# Antibody Fv variants against a DUF4279 domain-containing protein

The target is a DUF4279 domain-containing protein from Alteromonadales.

Target sequence: MLDSYATLRVTSDTLSLKDINDLLGEPSDGFSKGDEYGNAKRLRNHTQWNLTLGRDKNSSLQSDILEILEFLSHKETDNLFEECSVDIFCMLSSDNGQGSFTLDQNVCDKLSKLKLPITFDFYSD

Starting Fv, with heavy (HC) and light (LC) chains each numbered sequentially: VH: EVQLVESGGGLVQPGGSLRLSCAASGFTFSKYHMNWVRQAPGKGLEWVSWIFYNGKSKYYADSVKGRFTISRDNAKNSLSLQMNSLRDEDTAVYYCARDPNPPELEDDEVWGQGTTVTVSS VL: DIQMTQSPSSVSASVGDRVTITCRASQGIDDRLAWYQQKPGKAPKFLIYAASSLQSGVPSRFSGSGSGTDFTLTISSLQPEDFATYYCLQDYYNRRTFGGGTKVEIK

Computed backbone of the complex, before any changes:
């Protein structure tokens, strides 16, 4: 069985989390450059805005990616891609050493249109 | 404050069993993969086991495979390590650790204070 | 498991010195290597991931390099708080292994 989730990652050295929230809405999680974190109260050296789908659901990877792409299709993204690094990060895990998923033509067309990188992080026995 | 607190260590004879627990607080436990790492007296670090955020995938070092079982209860914010068929070489301080993966979270790795297991005849 | 050979096992150095620590993997692991710092009686602290990426909040005097089988941690100008034991960790496969450690001691 293939376990998966997909995260839209938006990172910036220049924008705050509020700036990205104003463009994209509220994230699943995130932080601003200069925020304190950890018990040592370290400072974040960049801003990150994450939208994660499929972590708490048994949804397919393709449906999670498509939902991210539909989300972005309703946003004004020109300034975003100039100020930020953006990708779709996909976690995949197989419990028996094999698995498959499909990116259909609709998903591939949308990725190409938005010029979005997709990153796969695989785990297998 | 992010905290991991291990418990369940003690003295046990070879062939015996112990169950270690790790209580997590100050973060959303169910988002993070978790590890057990051990350190024998005067020795270096040895990774023991790793469990996914949802508990579905579990991985073990060869030295413990078949004898140790990692598990988690996300409702109780707890991680466990069941240790069976213990050997002298399992004597160590055992640390519970929050995995820095998944990398998209970009969060600190966090370690507990450790709990000591002594296997001695 | 993938064996990690770390060297030297110890180094004596002074504040301001450049310190170099190496790890060699028994097989290719791409860039799947992390570096940890541990002080006596304390849990280890994560420094570097993906061979060369500095963890947030780690001072810029720490740097990592390498890929494949040979990796290096460099401290460009040693500070008093840097006297510790350093470990590499591979996470190439779903089974991780640490190197044997390098103790950095005051000269």
């Amino acid at each position: 069985m293939l376990d998966s989730y997909a995260t839209l990652r938006v990172t910036s050295d220049t924008l705050s989390l509020k700036d990205i929230n104003d463009l994209l809405g509220e994230p699943s999680d995130g932080f601003s450059k200069g925020d304190e974190y950890g018990n040592a109260k370290r400072l974040r050296n960049h801003t990150q805005w994450n939208l994660t789908l499929g972590r708490d659901k048994n949804s397919s990877l393709q449906s999670d990616i498509l939902e991210i792409l539909e989300f972005l299709s309703h946003k004004e993204t020109d300034n975003l891609f100039e100020e930020c690094s953006v990708d779709i990060f996909c976690m995949l895990s197989s419990d028996n050493g094999q698995g498959s998923f499909t990116l259909d033509q609709n998903v591939c067309d949308k990725l190409s249109k938005l010029k979005l990188p997709i990153t796969f992080d695989f785990y297998s026995d | 404050e992010v905290q991991l607190v291990e418990s369940g260590g003690g003295l046990v004879q070879p062939g015996g069993s112990l169950r270690l627990s790790c209580a997590a607080s100050g973060f959303t436990f169910s988002k993070y993969h978790m590890n057990w790492v051990r350190q024998a007296p005067g020795k270096g670090l040895e990774w023991v086991s790793w469990i996914f955020y949802n508990g579905k995938s579990k991985y073990y070092a060869d030295s413990v495979k078949g004898r140790f079982t990692i598990s988690r209860d996300n409702a109780k914010n707890s991680l466990s390590l069941q240790m069976n068929s213990l050997r002298d070489e399992d004597t160590a301080v055992y640390y519970c650790a929050r995995d820095p993966n998944p990398p998209e979270l970009e969060d600190d790795e966090v370690w507990g204070q450790g709990t000591t297991v002594t296997v001695s005849s | 498991d993938i064996q990690m050979t770390q060297s030297p096992s110890s180094v004596s150095a002074s504040v301001g010195d450049r310190v170099t620590i190496t790890c060699r993997a028994s097989q290719g692991i791409d860039d799947r290597l992390a570096w940890y710092q541990q002080k006596p009686g304390k849990a280890p602290k994560f420094l570097i991931y993906a061979a060369s990426s500095l963890q947030s909040g780690v001072p810029s005097r720490f740097s990592g390099s390498g890929s494949g089988t040979d990796f290096t941690l460099t401290i460009s100008s040693l500070q008093p708080e840097d006297f510790a034991t350093y470990y590499c960790l591979q996470d190439y496969y779903n089974r991780r292994t640490f190197g044997g450690g390098t103790k950095v001691e005051i000269k």

All structures and binding changes here are computed predictions, unconfirmed by measurement.

## Round 1: HC N54W/LC S56N

In the starting design, HC Asn54 in CDR-H2 hydrogen-bonds to target Asp3, and LC Ser56 in CDR-L2 to target Tyr37. Replacing them with tryptophan and asparagine is predicted to weaken binding. The variant cannot be placed reliably on the target, so its contacts offer no explanation. The starting design remains the running best.

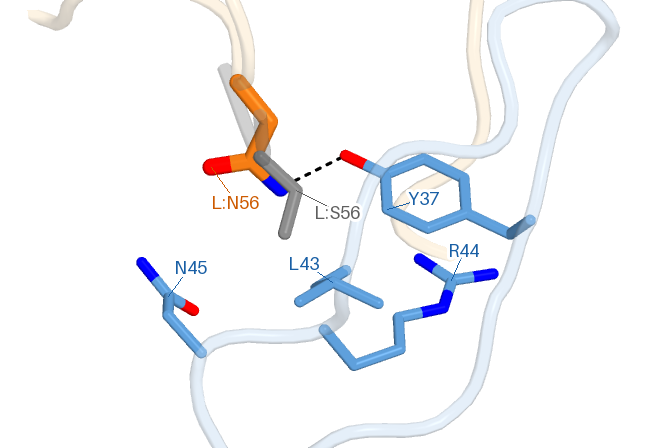
LC S56N near target Tyr37 and Arg44, with the old side chain gray, the new one orange and target residues blue. Here and below, any dashes link polar atoms that lie close in one sampled model; the text goes by what most predictions agree on, which may be fewer bonds.

## Round 2: HC Y53R/S57D

In CDR-H2, HC Tyr53 rests against target Tyr5, Arg55 and Met91, while HC Ser57 hydrogen-bonds to target Ser93. With Y53R/S57D in place, predicted binding falls sharply. No dependable binding geometry emerges. Repulsion between the new arginine and target Arg55 is plausible, but either replacement could be responsible.

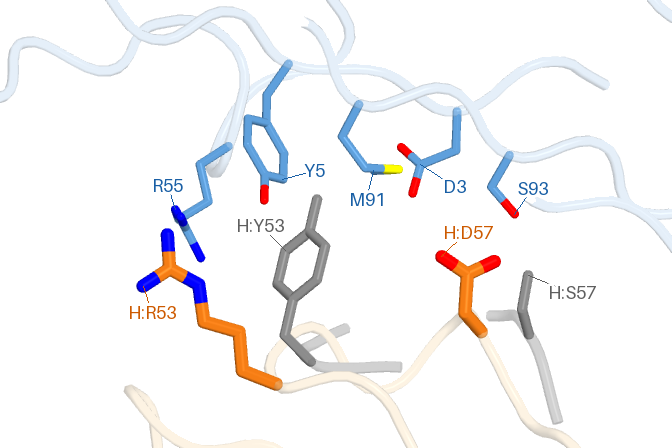
HC Y53R/S57D laid onto the earlier design's pose, near target Tyr5, Arg55, Met91 and Ser93.

## Round 3: HC S57L/D107Y

HC Ser57 hydrogen-bonds to target Ser93, and HC Asp107 in CDR-H3 forms a salt bridge with target Arg44. If you make S57L/D107Y, predicted binding goes up substantially, and this variant becomes the running best.

The leucine lies against target Tyr123, Ser124 and Asp125, while the tyrosine makes a backbone hydrogen bond to target Arg44. HC Glu106 takes over the salt bridge to that arginine. Burying leucine beside an aromatic ring may outweigh the lost serine bond, although this round does not separate the replacements.

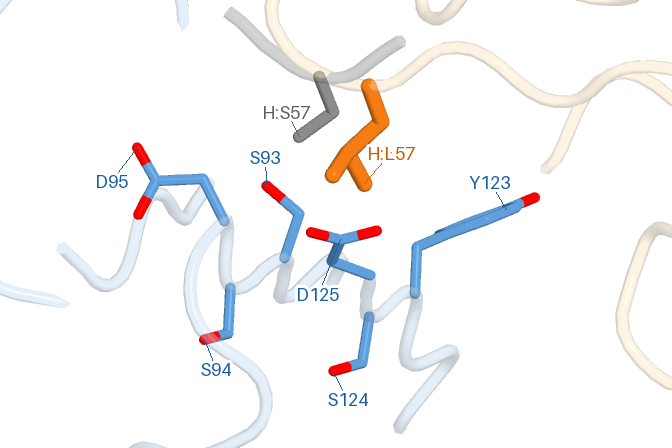
HC S57L beside target Ser93, Tyr123, Ser124 and Asp125.

## Round 4: LC N94I

LC Asn94 in CDR-L3 has no lasting target contact in the running best. The N94I variant is predicted to associate less readily with the target. Isoleucine reaches target Tyr123, but HC Glu104 loses its backbone hydrogen bond to target Gln48. The added nonpolar contact may come at the expense of how CDR-H3 sits.

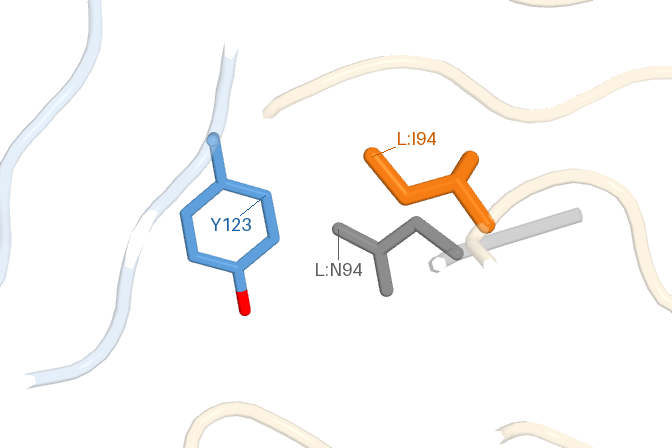
LC N94I beside target Tyr123.

## Round 5: HC P103V

HC Pro103 in CDR-H3 touches target Phe89 and makes a backbone hydrogen bond to target Arg9. For P103V, the computed call is improved binding, and the replacement joins the running best.

Valine keeps those contacts, extends to target Tyr5 and Thr7, and adds a backbone hydrogen bond to target Gln48. Neighboring HC Glu104 shifts from target Tyr5 and Thr7 toward target Phe31 and Arg44. The branched side chain probably fits this strand surface better, and valine also has the backbone NH that proline lacks.

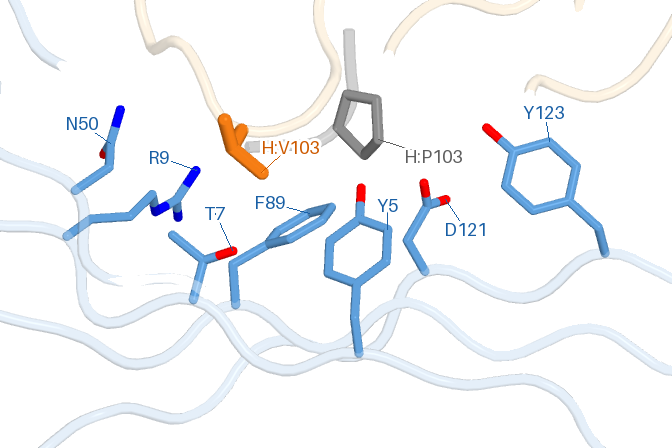
HC P103V among target Tyr5, Thr7, Arg9 and Phe89.

## Round 6: HC Y107D

HC Tyr107 now has no persistent contact with the target. After Y107D, predicted affinity is about the same, so tyrosine stays. Aspartate regains the salt bridge to target Arg44 as HC Glu106 loses its own, suggesting that the arginine simply exchanges acidic partners.

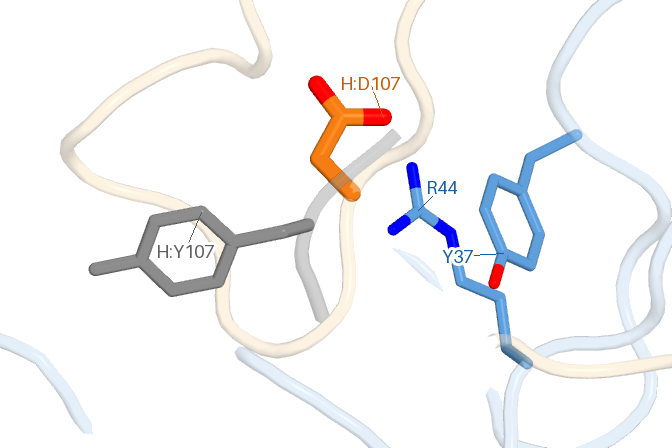
HC Y107D near target Tyr37 and Arg44.

## Round 7: HC V103S

HC Val103 sits against target Tyr5, Thr7 and Phe89. V103S is predicted to weaken binding severely. The modelled complex is too uncertain to assign contacts, but a small hydroxyl side chain is probably a poor substitute for valine on this partly aromatic patch.

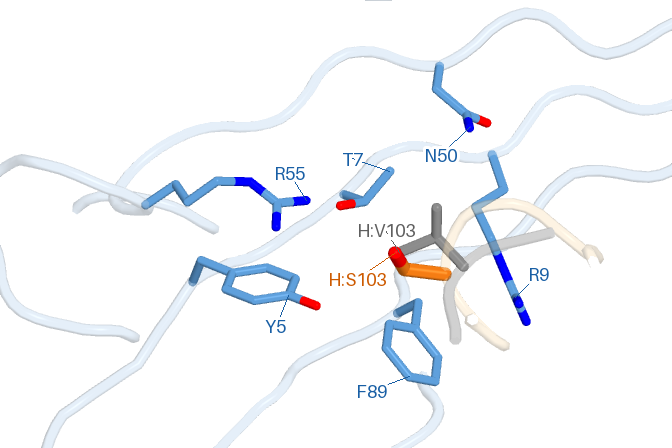
HC V103S among target Tyr5, Thr7, Arg9 and Phe89.

## Round 8: HC K56G

HC Lys56 in CDR-H2 forms a salt bridge with target Asp3. With K56G in place, predicted binding stays roughly level, and lysine is retained. Glycine makes no stable target contact. The bridge therefore seems to contribute little, as is common when water competes for both charges.

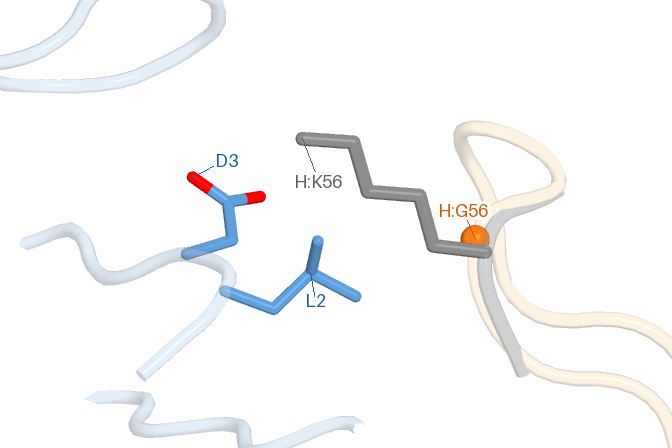
HC K56G near target Leu2 and Asp3.

## Round 9: HC H33Q/D108T

HC His33 in CDR-H1 touches and hydrogen-bonds to target Tyr123. HC Asp108 in CDR-H3 lies against target Tyr37 and pairs with target Arg42. If you make H33Q/D108T, predicted binding essentially stays put, and neither is carried forward.

Glutamine only grazes target Met91 and Tyr123, while threonine keeps the target Tyr37 contact without the salt bridge. The lost interactions appear dispensable, unless the replacements offset each other.

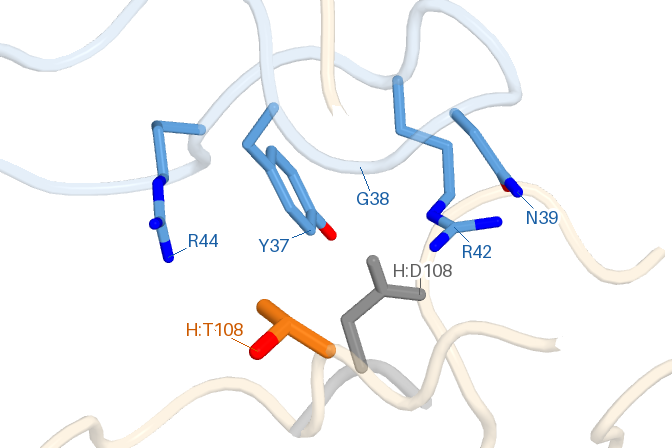
HC D108T near target Tyr37, Gly38 and Arg42.

## Round 10: HC V103I/D108E

HC Val103 contacts target Tyr5, Thr7 and Phe89, and HC Asp108 contacts target Tyr37 and Arg42. The V103I/D108E variant, with an extra carbon in each side chain, is predicted to associate far less readily than the running best.

Isoleucine leans on target Arg9 in place of Thr7, and glutamate keeps the salt bridge but leaves target Tyr37. HC Leu105 also loses its hold on target Thr11 and Gln48. Extra bulk at either position may displace the loop.

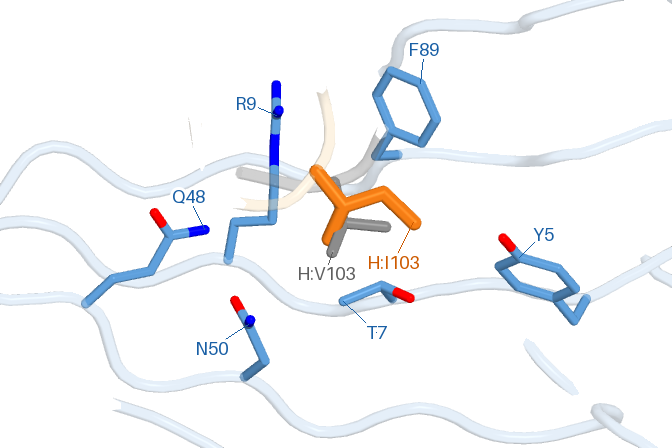
HC V103I among target Tyr5, Thr7, Arg9 and Phe89.

## Round 11: HC E106L

HC Glu106 in CDR-H3 lies along target Arg44, Asn45 and His46, forming a salt bridge to the arginine and hydrogen bonds to the asparagine. For E106L, the prediction is weaker binding than the running best. Leucine merely brushes target Arg44 and His46, and adjacent HC Leu105 loses contacts too. This polar stretch likely needs a partner that can accept hydrogen bonds.

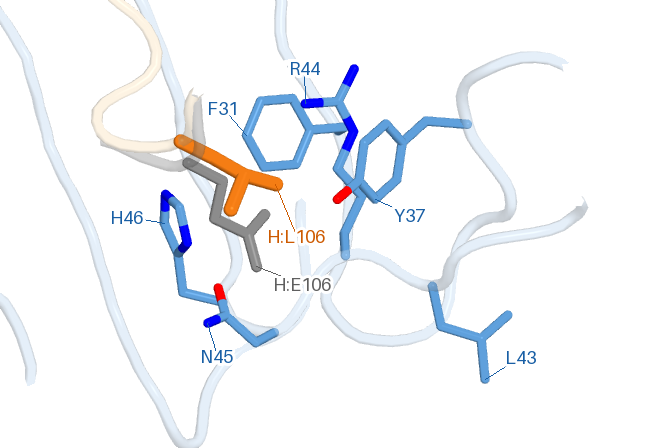
HC E106L beside target Arg44, Asn45 and His46.

## Round 12: HC V103A

HC Val103 covers target Tyr5, Thr7 and Phe89, with backbone hydrogen bonds to target Arg9 and Gln48. After V103A, predicted affinity is much lower.

Alanine keeps the backbone bonds and target Phe89 but no longer reaches target Tyr5 or Thr7. Farther along the loop, HC Leu105 loses its bond to target Gln48 and HC Glu106 its bridge to target Arg44. Valine's methyl groups thus appear both to fill the patch and to position neighboring residues.

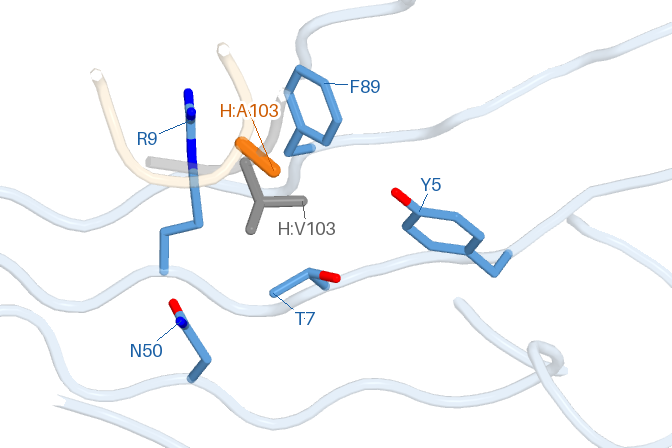
HC V103A among target Tyr5, Thr7, Arg9 and Phe89.

## Round 13: HC L105N

HC Leu105 in CDR-H3 rests on target Thr11 and His46 and makes a backbone hydrogen bond to target Gln48. L105N is predicted to weaken binding. Asparagine preserves that bond and adds another to target Arg9, but gives up the packing. The new polar contact probably does not repay the lost nonpolar burial.

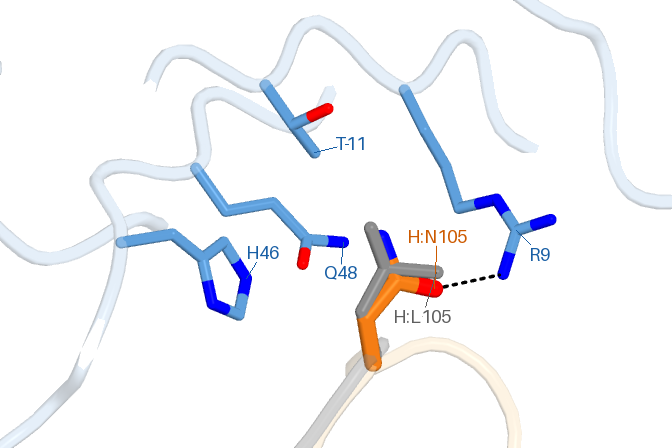
HC L105N near target Arg9, Thr11, His46 and Gln48.

## Round 14: HC E104D/Y107D

HC Glu104 touches target Phe31 and pairs with target Arg44, while HC Tyr107 has no consistent partner. With E104D/Y107D in place, predicted binding rises, and both replacements enter the running best.

HC Asp104 stays against target Phe31 and hydrogen-bonds to target Asn50, despite lying near the like charge of target Asp29. HC Asp107 takes up the salt bridge to target Arg44. Since Y107D alone was neutral in round 6, the gain probably depends on the shorter side chain at HC 104, alone or in combination.

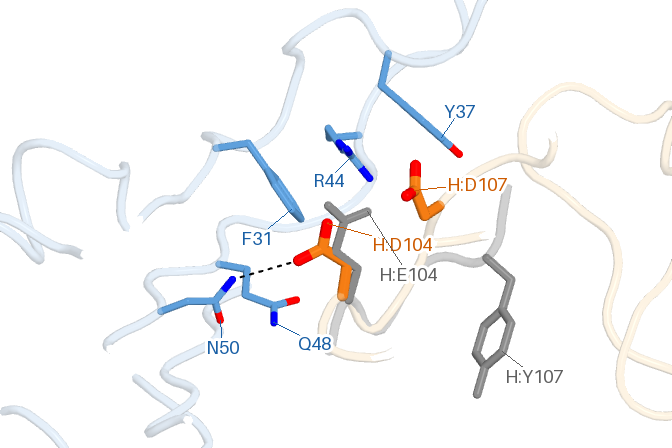
HC E104D/Y107D near target Phe31, Arg44 and Asn50.

## Round 15: HC D104T/D108Y

HC Asp104 contacts target Phe31 and Asn50, and HC Asp108 contacts target Tyr37 and Arg42. If you make D104T/D108Y, predicted binding goes down steeply.

Threonine retains only target Phe31. Tyrosine settles against target Tyr37 and Gly38, hydrogen-bonding to the glycine backbone, and the salt bridges to target Arg42 and Arg44 disappear. Removing acids while adding bulk near these arginines may explain the drop, though neither replacement is tested alone.

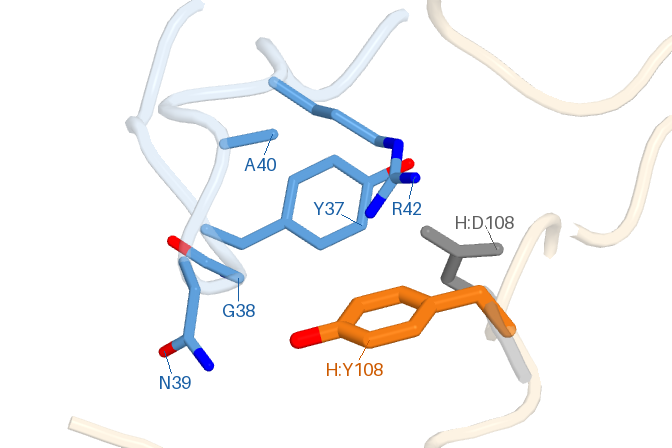
HC D108Y beside target Tyr37, Gly38 and Arg42.

## Round 16: HC V103A/L105P

HC Val103 meets target Tyr5, Thr7 and Phe89, while HC Leu105 touches target Thr11 and bonds through its backbone to target Gln48. The V103A/L105P variant is expected to associate far less readily than the running best.

Alanine again falls short of target Tyr5 and Thr7. Proline, lacking a backbone NH, only skims target Arg9 and Gln48. V103A was already very costly in round 12, so proline's share is uncertain.

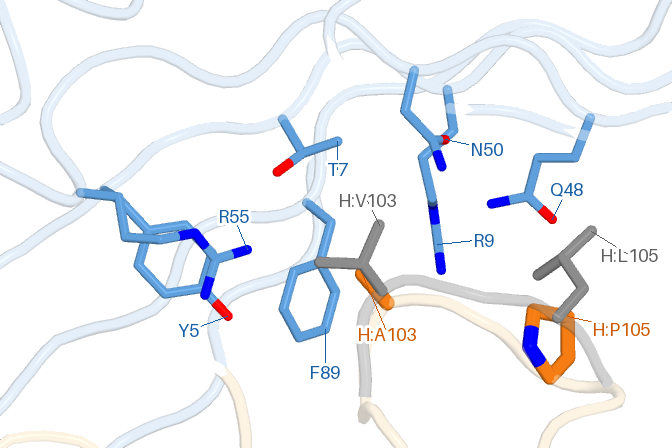
HC V103A/L105P among target Tyr5, Thr7, Arg9, Gln48 and Phe89.

## Round 17: HC K31N/D104I

HC Lys31 in CDR-H1 forms a salt bridge with target Asp29 and touches target Arg55. HC Asp104 sits near that same aspartate and contacts target Phe31 and Asn50. For K31N/D104I, computed binding is essentially unchanged, and the running best stands.

Asparagine hydrogen-bonds to target Arg55, and isoleucine lies against target Phe31. Relief of the repulsion with target Asp29 may balance the lost polar interactions.

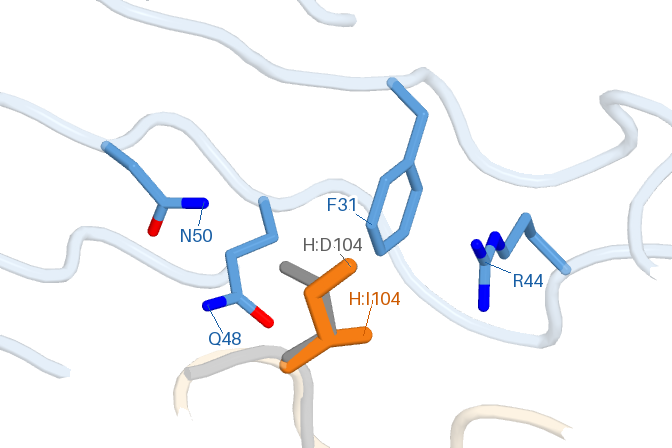
HC D104I near target Phe31, Arg44, Gln48 and Asn50.

## The overall best: HC S57L/P103V/E104D

The round 14 variant ranks highest, with far stronger predicted binding than the start and a confidently modelled interface. HC 107 is back to its starting aspartate, and the light chain is unchanged.

Final sequence: VH: EVQLVESGGGLVQPGGSLRLSCAASGFTFSKYHMNWVRQAPGKGLEWVSWIFYNGKLKYYADSVKGRFTISRDNAKNSLSLQMNSLRDEDTAVYYCARDPNPVDLEDDEVWGQGTTVTVSS VL: DIQMTQSPSSVSASVGDRVTITCRASQGIDDRLAWYQQKPGKAPKFLIYAASSLQSGVPSRFSGSGSGTDFTLTISSLQPEDFATYYCLQDYYNRRTFGGGTKVEIK

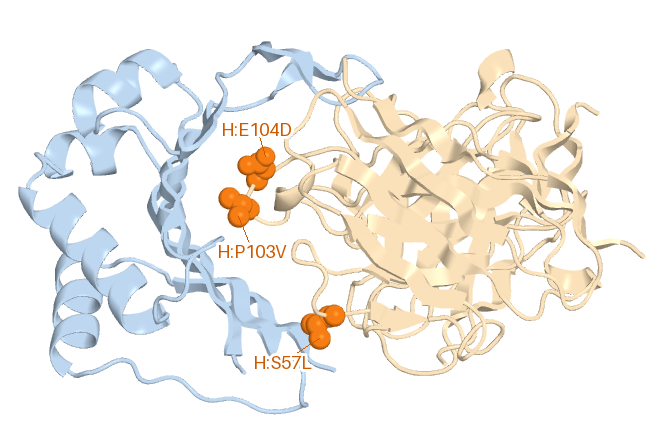
The whole final complex, with the target pale blue, the binder pale orange and side chains that differ from the start as orange spheres.

## What this target wants from a binder

The predictions favor a closely fitted CDR-H3. The clearest preference is valine at HC 103, against target Tyr5, Thr7 and Phe89. Proline ranks lower, alanine and serine far lower, and isoleucine fares very poorly alongside D108E. Leucine is favored at HC 105, against target Thr11, and glutamate at HC 106, along target Arg44 to His46.

In CDR-H2, the predictions favor leucine at HC 57 beside target Tyr123, though it was never tested alone. Aromatic HC Trp50, Phe52 and Tyr53 cover the adjoining surface. Pairs introducing charges at HC 53 and 57, or larger residues at HC 54 and LC 56, are disfavored.

Individual salt bridges appear less important, since HC 31, 56, 107 and 108 each go without one in some variant at little predicted cost. HC 104 accommodates aspartate or, alongside K31N, isoleucine against target Phe31. HC 108 looks safest kept small, as both pairs that enlarge it rank far lower. Above all, the predictions favor preserving the packing and backbone hydrogen bonds of HC 103 to 106.